Mutating a nanobody against quinol monooxygenase YgiN

The target is quinol monooxygenase YgiN from Eubacteriales, possibly a single domain of it: MIKVVAHNFVRDGCLSEFLAVVKTLVEETNSLDPGCLSYAMYQDLSDPLRVTCIEEWASEETMNSHLKSAHFRKSVEDLLPYCAKPTEASLYKKLF

The starting nanobody, numbered sequentially along its chain: EVQLVESGGGLVQAGGSLRLSCVASGITSSPFIWAWYRQPPGNERDWVATIIGETPLYADSVKGRFTVSRDNAKNTLYLQMNSLEPEDTATYYCWDGQHSIWGQGTLVTVSS

Here is the predicted structure of the unmutated complex.
Amino acid sequence: MIKVVAHNFVRDGCLSEFLAVVKTLVEETNSLDPGCLSYAMYQDLSDPLRVTCIEEWASEETMNSHLKSAHFRKSVEDLLPYCAKPTEASLYKKLF
Amino acid sequence: EVQLVESGGGLVQAGGSLRLSCVASGITSSPFIWAWYRQPPGNERDWVATIIGETPLYADSVKGRFTVSRDNAKNTLYLQMNSLEPEDTATYYCWDGQHSIWGQGTLVTVSS
């Protein structure tokens, strides 16, 4: 089990466009990607332009298949104009 | 302190090749998300390629010509640039997406 936390930093004035793309990404990820245990977008309570994907994958292999998918790769390209800076991401294993 | 140092830039003729390196120091393991960006003269910084784990992603403008790779034992990210065009002229920056750190850049000039 792999947990991913990916922080996105939305460009001022681009939130609606950003959310439209990531809504599709979330829908396609949950529908098309085997081993997706949880995949959802969260908005920071203090900064509405900070949008975080919190993900859970059954294994590294299932996460890697998602990263290679056409829907993920298209979303990366489509989101570029709406981001103020590049996405930050970290991976975790569960300890307890 | 995490630092990124790019190298391998230079002057090359159109159609030529260069290999860029980005060495990360001050870390115990290589970043999960690691990327190349470039800034053409007088323009904004553009995305070139990202490697997430072992999975590469490319901007359309460089697909088939550029290859991003990593050597985790050396904490090094690479960019192999083939079939270079004058439009590839830029300062190339390495970006560590786990620690949110940029390198200082390496200049690539492609002459016709």
């Amino acid at each position: 089990m792999i947990k991913v936390v990916a922080h996105n930093f939305v460009r001022d004035g681009c939130l609606s466009e950003f959310l439209a793309v990531v809504k599709t990404l979330v829908e396609e990820t949950n529908s098309l990607d085997p081993g997706c245990l949880s995949y959802a977008m969260y908005q920071d309570l203090s900064d509405p332009l900070r949008v975080t994907c919190i993900e859970e994958w059954a294994s590294e292999e299932t996460m890697n298949s998602h990263l290679k998918s056409a829907h993920f790769r298209k979303s990366v390209e489509d989101l570029l104009p709406y981001c103020a800076k590049p996405t930050e991401a970290s991976l975790y294993k569960k300890l307890f | 302190e995490v630092q990124l140092v790019e190298s391998g830039g230079g002057l090359v003729q159109a159609g030529g090749s260069l290999r860029l390196s980005c060495v990360a120091s001050g870390i115990t393991s290589s970043p999960f998300i690691w990327a190349w960006y470039r800034q053409p003269p007088g323009n904004e910084r553009d995305w070139v390629a990202t490697i997430i784990g072992e999975t590469p992603l490319y901007a359309d403008s460089v697909k088939g010509r550029f290859t991003v790779s990593r050597d985790n034992a050396k904490n090094t990210l690479y960019l192999q640039m083939n079939s270079l065009e004058p439009e590839d002229t830029a300062t190339y920056y390495c970006w560590d997406g786990q620690h949110s750190i940029w390198g200082q850049g390496t200049l690539v000039t492609v002459s016709s």

All structures here are computed, and whether a mutation strengthens, weakens or maintains binding is predicted rather than measured.

Binding with L57→R, in the binder's CDR2, is predicted to worsen sharply. The leucine lies against target R73, whereas the arginine variant yields no reliable model of the complex. Placing one positive charge beside another is a plausible cause. The starting design remains the running best.

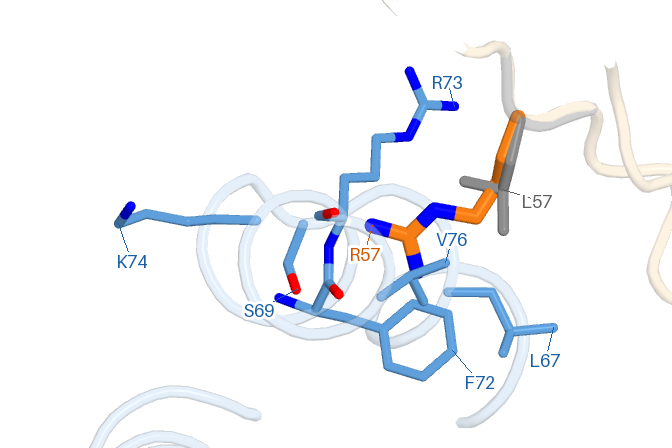
L57→R overlaid on the earlier design's pose near target F72, R73 and V76, with the old side chain gray, the new one orange and target residues blue. These views use one predicted model apiece and draw its polar contacts as dashes; the discussion ignores those that don't recur across predictions.

I52→D, also in CDR2, likely makes a far poorer binder than the running best. The isoleucine rests on target L67 and F72, and with aspartate the binder cannot be placed with confidence. Burying a carboxylate against these hydrophobic residues would probably cost it water without offering a polar partner.

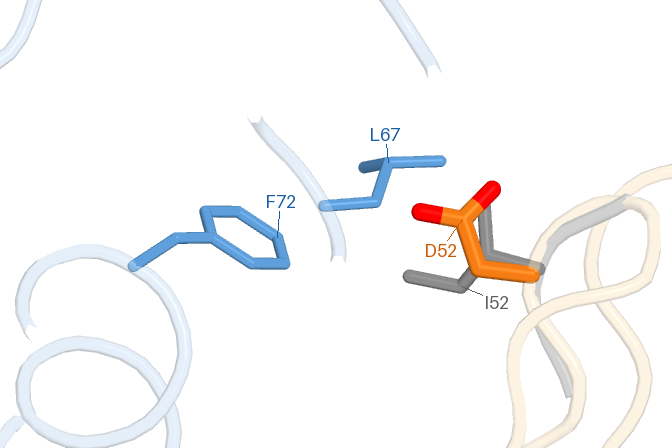
I52→D overlaid on the earlier design's pose, beside target L67 and F72.

Were the binder to take on T55→V/L57→F/Q98→N, the predicted result would be an improvement in binding. In CDR2, V55 keeps the threonine's contacts with target L67 and K68, while F57 extends the leucine's reach from R73 to F72 and V76. In CDR3, N98 hydrogen-bonds to the backbone of target A89, which the glutamine only grazed. Binder W47 loses contact with target V76. Broader hydrophobic coverage and the new bond could both help, but no single mutation can be credited. This variant becomes the running best.

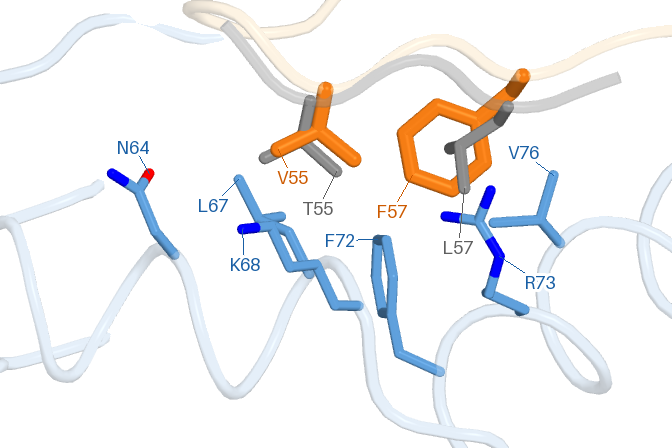
L57→F and T55→V with target L67, K68, F72, R73 and V76.

Binding with I33→T, in CDR1, is expected to worsen. The isoleucine touches target A89, but the smaller, more polar threonine finds no lasting contact, suggesting that this small nonpolar patch is worth covering.

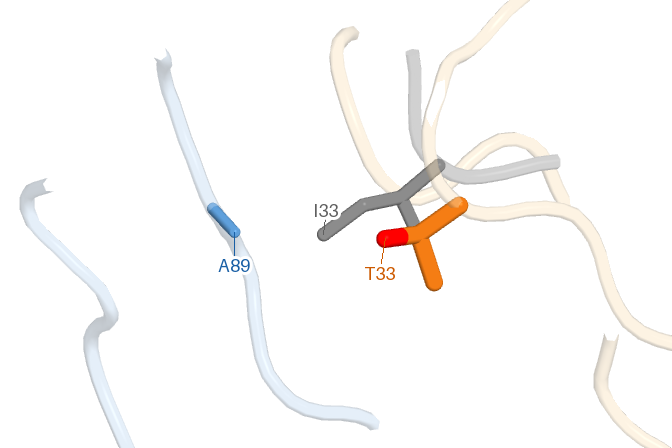
I33→T beside target A89.

F57→P is likely to bind far more poorly than the running best. Proline only brushes target L67, F72 and R73, giving up the phenyl ring's broad contact, and neighboring binder P56 loses its backbone hydrogen bond to target R73. Consecutive prolines may also constrain the loop. Binder E44 gains a salt bridge to target R11 and binder W47 regains target V76, apparently without making up the loss.

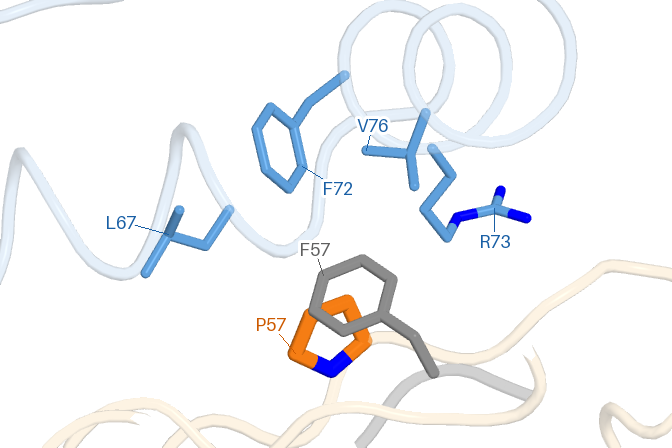
F57→P with target L67, F72, R73 and V76.

Giving the binder S100→A, in CDR3, would result in a predicted improvement in binding. Serine both touches target E88 and hydrogen-bonds to it, while alanine keeps only the packing. The contacts do not explain the gain, though a hydrogen bond can be worth little when water could satisfy both partners. A100 joins the running best.

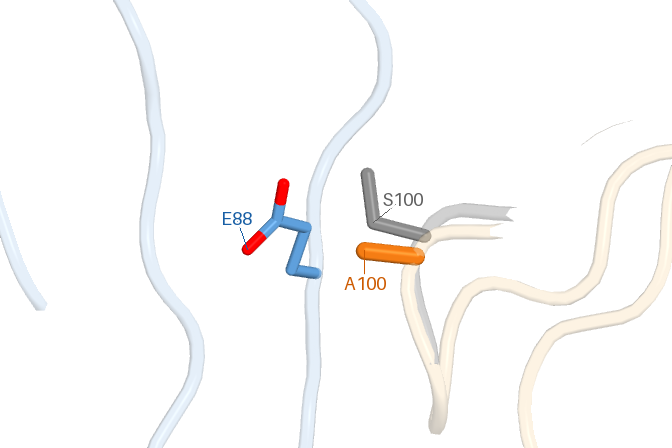
S100→A beside target E88.

Binding with G97→S, in CDR3, is predicted to hold. The backbone-to-backbone hydrogen bond with target A89 survives, and serine adds bonds to the backbone of T87 and A89. Binder N98 gains a bond to target S90, but binder I33 loses target A89. These changes may cancel, and the running best keeps glycine.

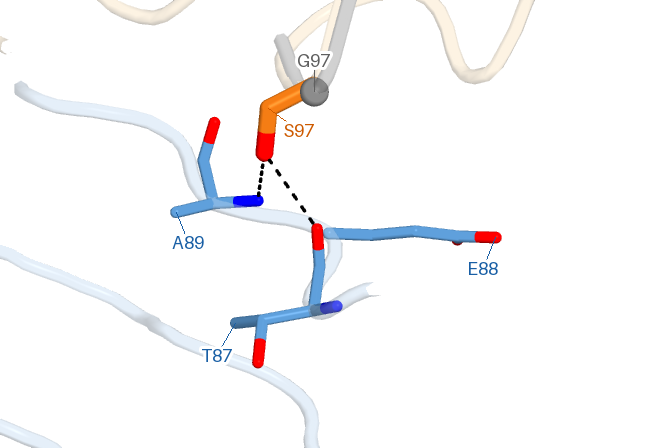
G97→S with target T87, E88 and A89.

F32→Y, in CDR1, is likely on par with the running best. Tyrosine retains the ring's contacts with target M63 and L91, leaves L67 and hydrogen-bonds to E60. Elsewhere, binder I33 and V55 pick up target L91 and N64, while binder I52 and F57 lose target F72 and V76. This looks like an even trade, and F32 stays.

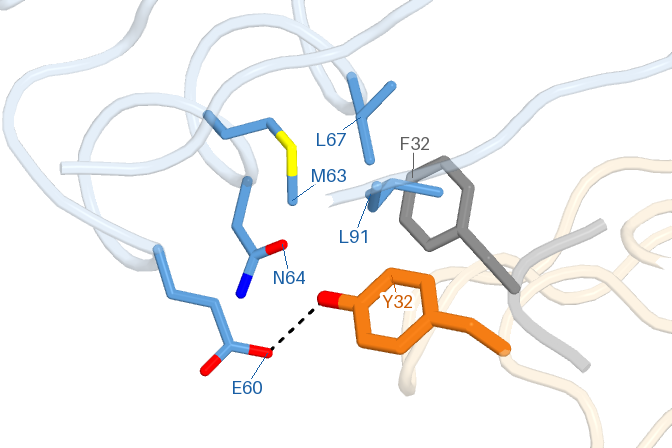
F32→Y with target E60, M63, L67 and L91.

Were the binder to take on G53→R, in CDR2, binding would be expected to improve. Glycine has no steady contact, whereas arginine forms a salt bridge with target E60 and lies along M63 and L91. Its long aliphatic stem and charged tip seem well matched to a hydrophobic patch bordered by an acid. Binder F32 also gains target V4, A89 and S90. R53 is carried into the running best.

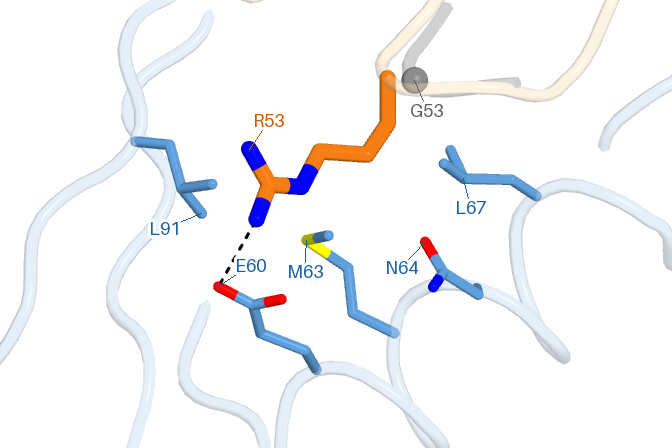
G53→R with target E60, M63 and L91.

Binding with N98→Q, which restores the starting residue, holds in the prediction. Asparagine here hydrogen-bonds to target S90, while the longer glutamine only skims A89 and S90. That bond therefore seems to contribute little, although the running best retains N98.

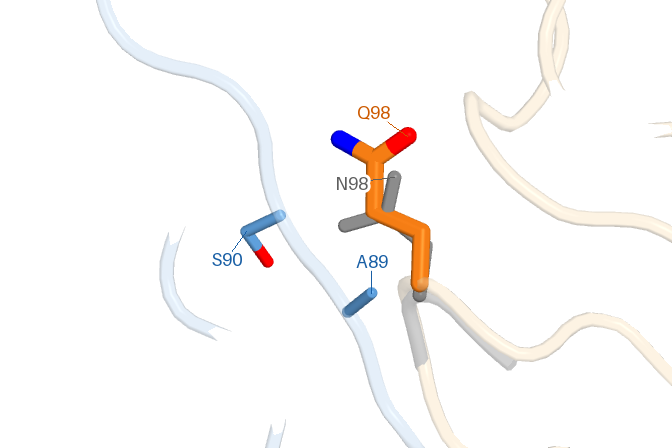
N98→Q beside target A89 and S90.

F32→W likely gives a poorer binder than the running best. Tryptophan keeps target M63 and L91 and reaches E60, but loses V4, A89 and S90. Binder N98 shifts its hydrogen bond from target S90 to the A89 backbone, and binder E44 pairs with target R11. The larger ring may fit awkwardly in this space.

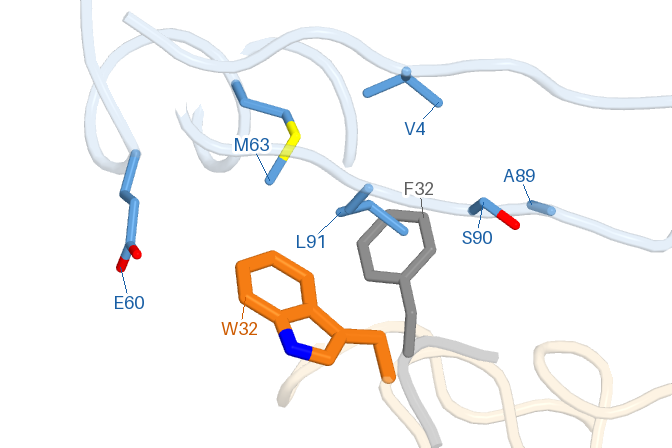
F32→W with target V4, E60, M63, A89, S90 and L91.

With I33→L/R53→G/V55→T, the predicted result would be no real change in binding. L33 keeps target A89 and adds T87, T55 touches L67 and K68 just as valine does, and G53 gives up all the arginine's contacts, including the salt bridge. Binder W95 gains a hydrogen bond to the target T87 backbone, amid smaller shifts at binder F32 and W47. Since R53 helps when introduced alone, the gains near target T87 may offset its removal, but the effects cannot be separated. None of these mutations is kept.

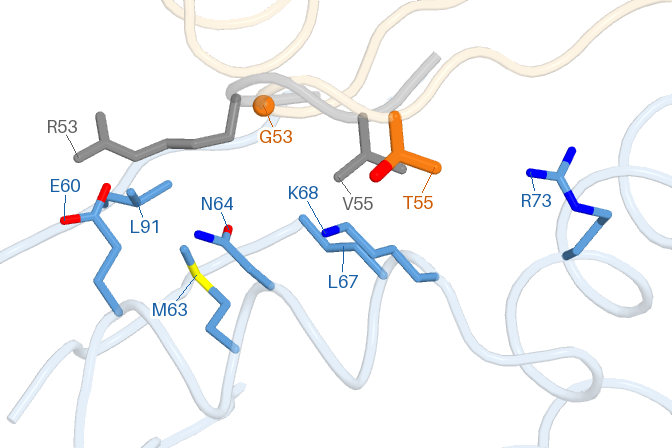
V55→T and R53→G with target E60, M63, L67, K68 and L91.

Binding with G97→I is predicted to deteriorate greatly. Glycine bonds backbone to backbone with target A89, and the isoleucine variant has no dependable bound structure. Because serine is tolerated, the likely problem is a bulky, branched side chain crowding this close approach.

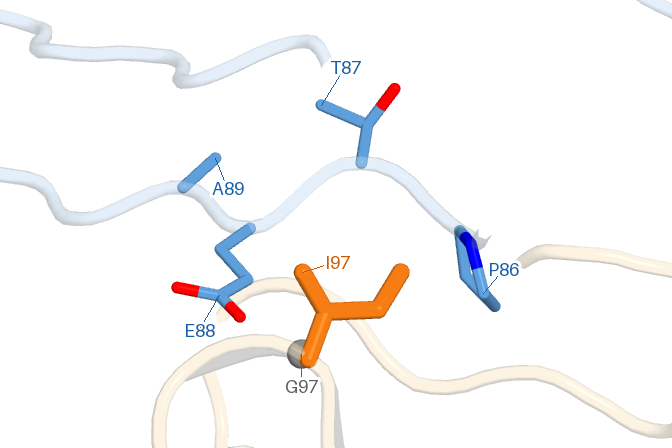
G97→I overlaid on the earlier design's pose, near target P86, T87, E88 and A89.

G97→S, now in a binder carrying R53, is likely on par with the running best. Serine again preserves the backbone bond to target A89, this time also touching E88. Binder W95 gains a bond to the target T87 backbone, while binder F32 loses target V4 and S90, and binder N98 loses its bond to that serine. A small side chain seems to fit without adding anything, so glycine stays.

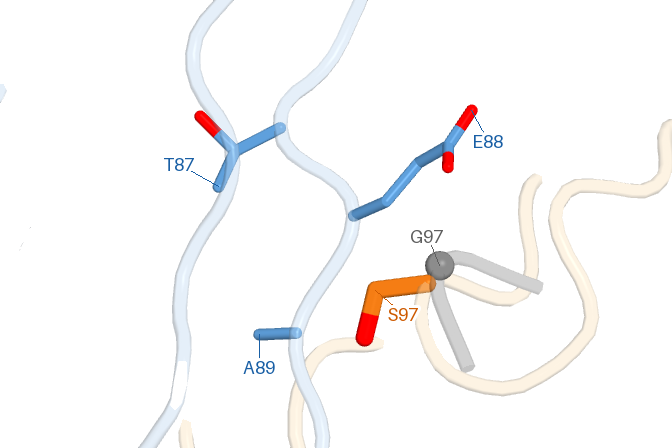
G97→S with target T87, E88 and A89.

Were the binder to take on R53→I/P56→I/F57→P, the expected result would be a large loss of binding. I53 touches target E60 and L91 but cannot form the salt bridge, I56 loses the backbone bond to target R73, and P57 retains only a faint contact with target F72. Binder F32 also loses much of its packing, and binder K63 comes near the like-charged target R73. F57→P is very damaging alone and could account for much of this, leaving the cost of the other mutations uncertain.

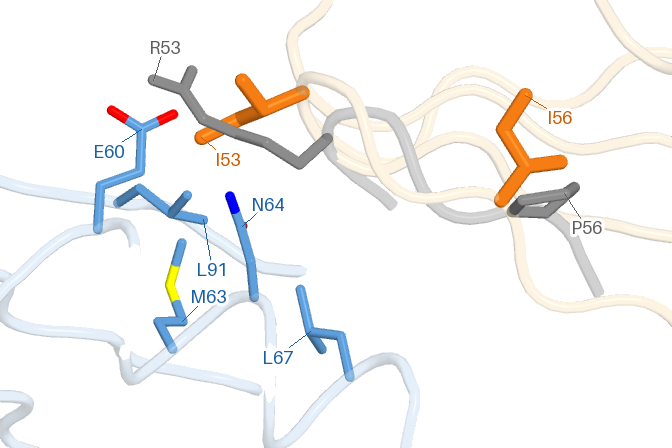
R53→I and P56→I with target E60, M63, L67 and L91.

Binding with F32→D is computed to hold. Aspartate keeps only target L91 from the ring's broad footprint, and binder N98 moves its bond from target S90 to the A89 backbone. The contacts do not explain why so little changes. The result suggests that a ring is dispensable here and that tryptophan suffers from bulk more than from lost contacts. F32 is retained.

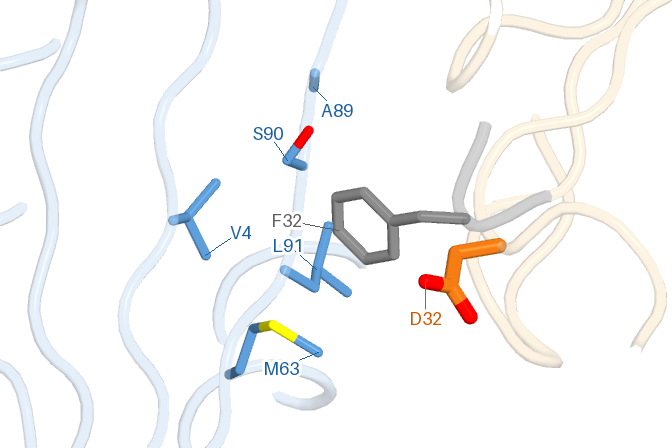
F32→D with target V4, M63, A89, S90 and L91.

The best design overall carries G53→R/T55→V/L57→F/Q98→N/S100→A. It is predicted to bind far better than the starting nanobody, with a confidently modelled interface.

Its sequence is: EVQLVESGGGLVQAGGSLRLSCVASGITSSPFIWAWYRQPPGNERDWVATIIREVPFYADSVKGRFTVSRDNAKNTLYLQMNSLEPEDTATYYCWDGNHAIWGQGTLVTVSS

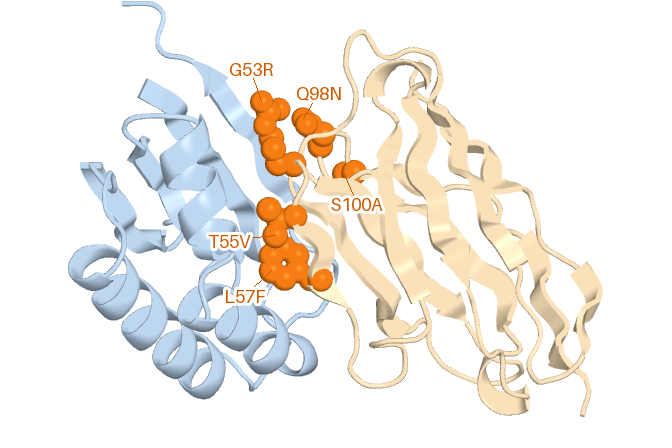
The whole final complex, with the target pale blue, the binder pale orange and the side chains that differ from the start shown as orange spheres.

The predictions favor hydrophobic CDR2 side chains over the target's helical surface at L67, F72, R73 and V76: isoleucine at binder position 52 and phenylalanine or leucine at 57, with P56 keeping its backbone bond to target R73. They strongly disfavor aspartate at 52 and arginine or proline at 57. Arginine at binder position 53 is favored for reaching target E60 across M63 and L91, though a variant with other changes does as well without it.

Along the target's P86 to L91 stretch, the predictions favor a close backbone approach to A89, with glycine or serine at binder position 97 and no bulky isoleucine. Alanine is preferred to serine at binder 100, and isoleucine to threonine at 33, where leucine may also serve. Binder position 98 accepts asparagine or glutamine, 55 appears to accept valine or threonine, and 32 tolerates phenylalanine, tyrosine or aspartate but fares worse with tryptophan. Binder Y37, W47, W95 and W102 supply further aromatic contacts and binder K63 pairs with target E77, but their importance is untested. Throughout, the predictions favor fit and hydrophobic coverage more consistently than extra hydrogen bonds.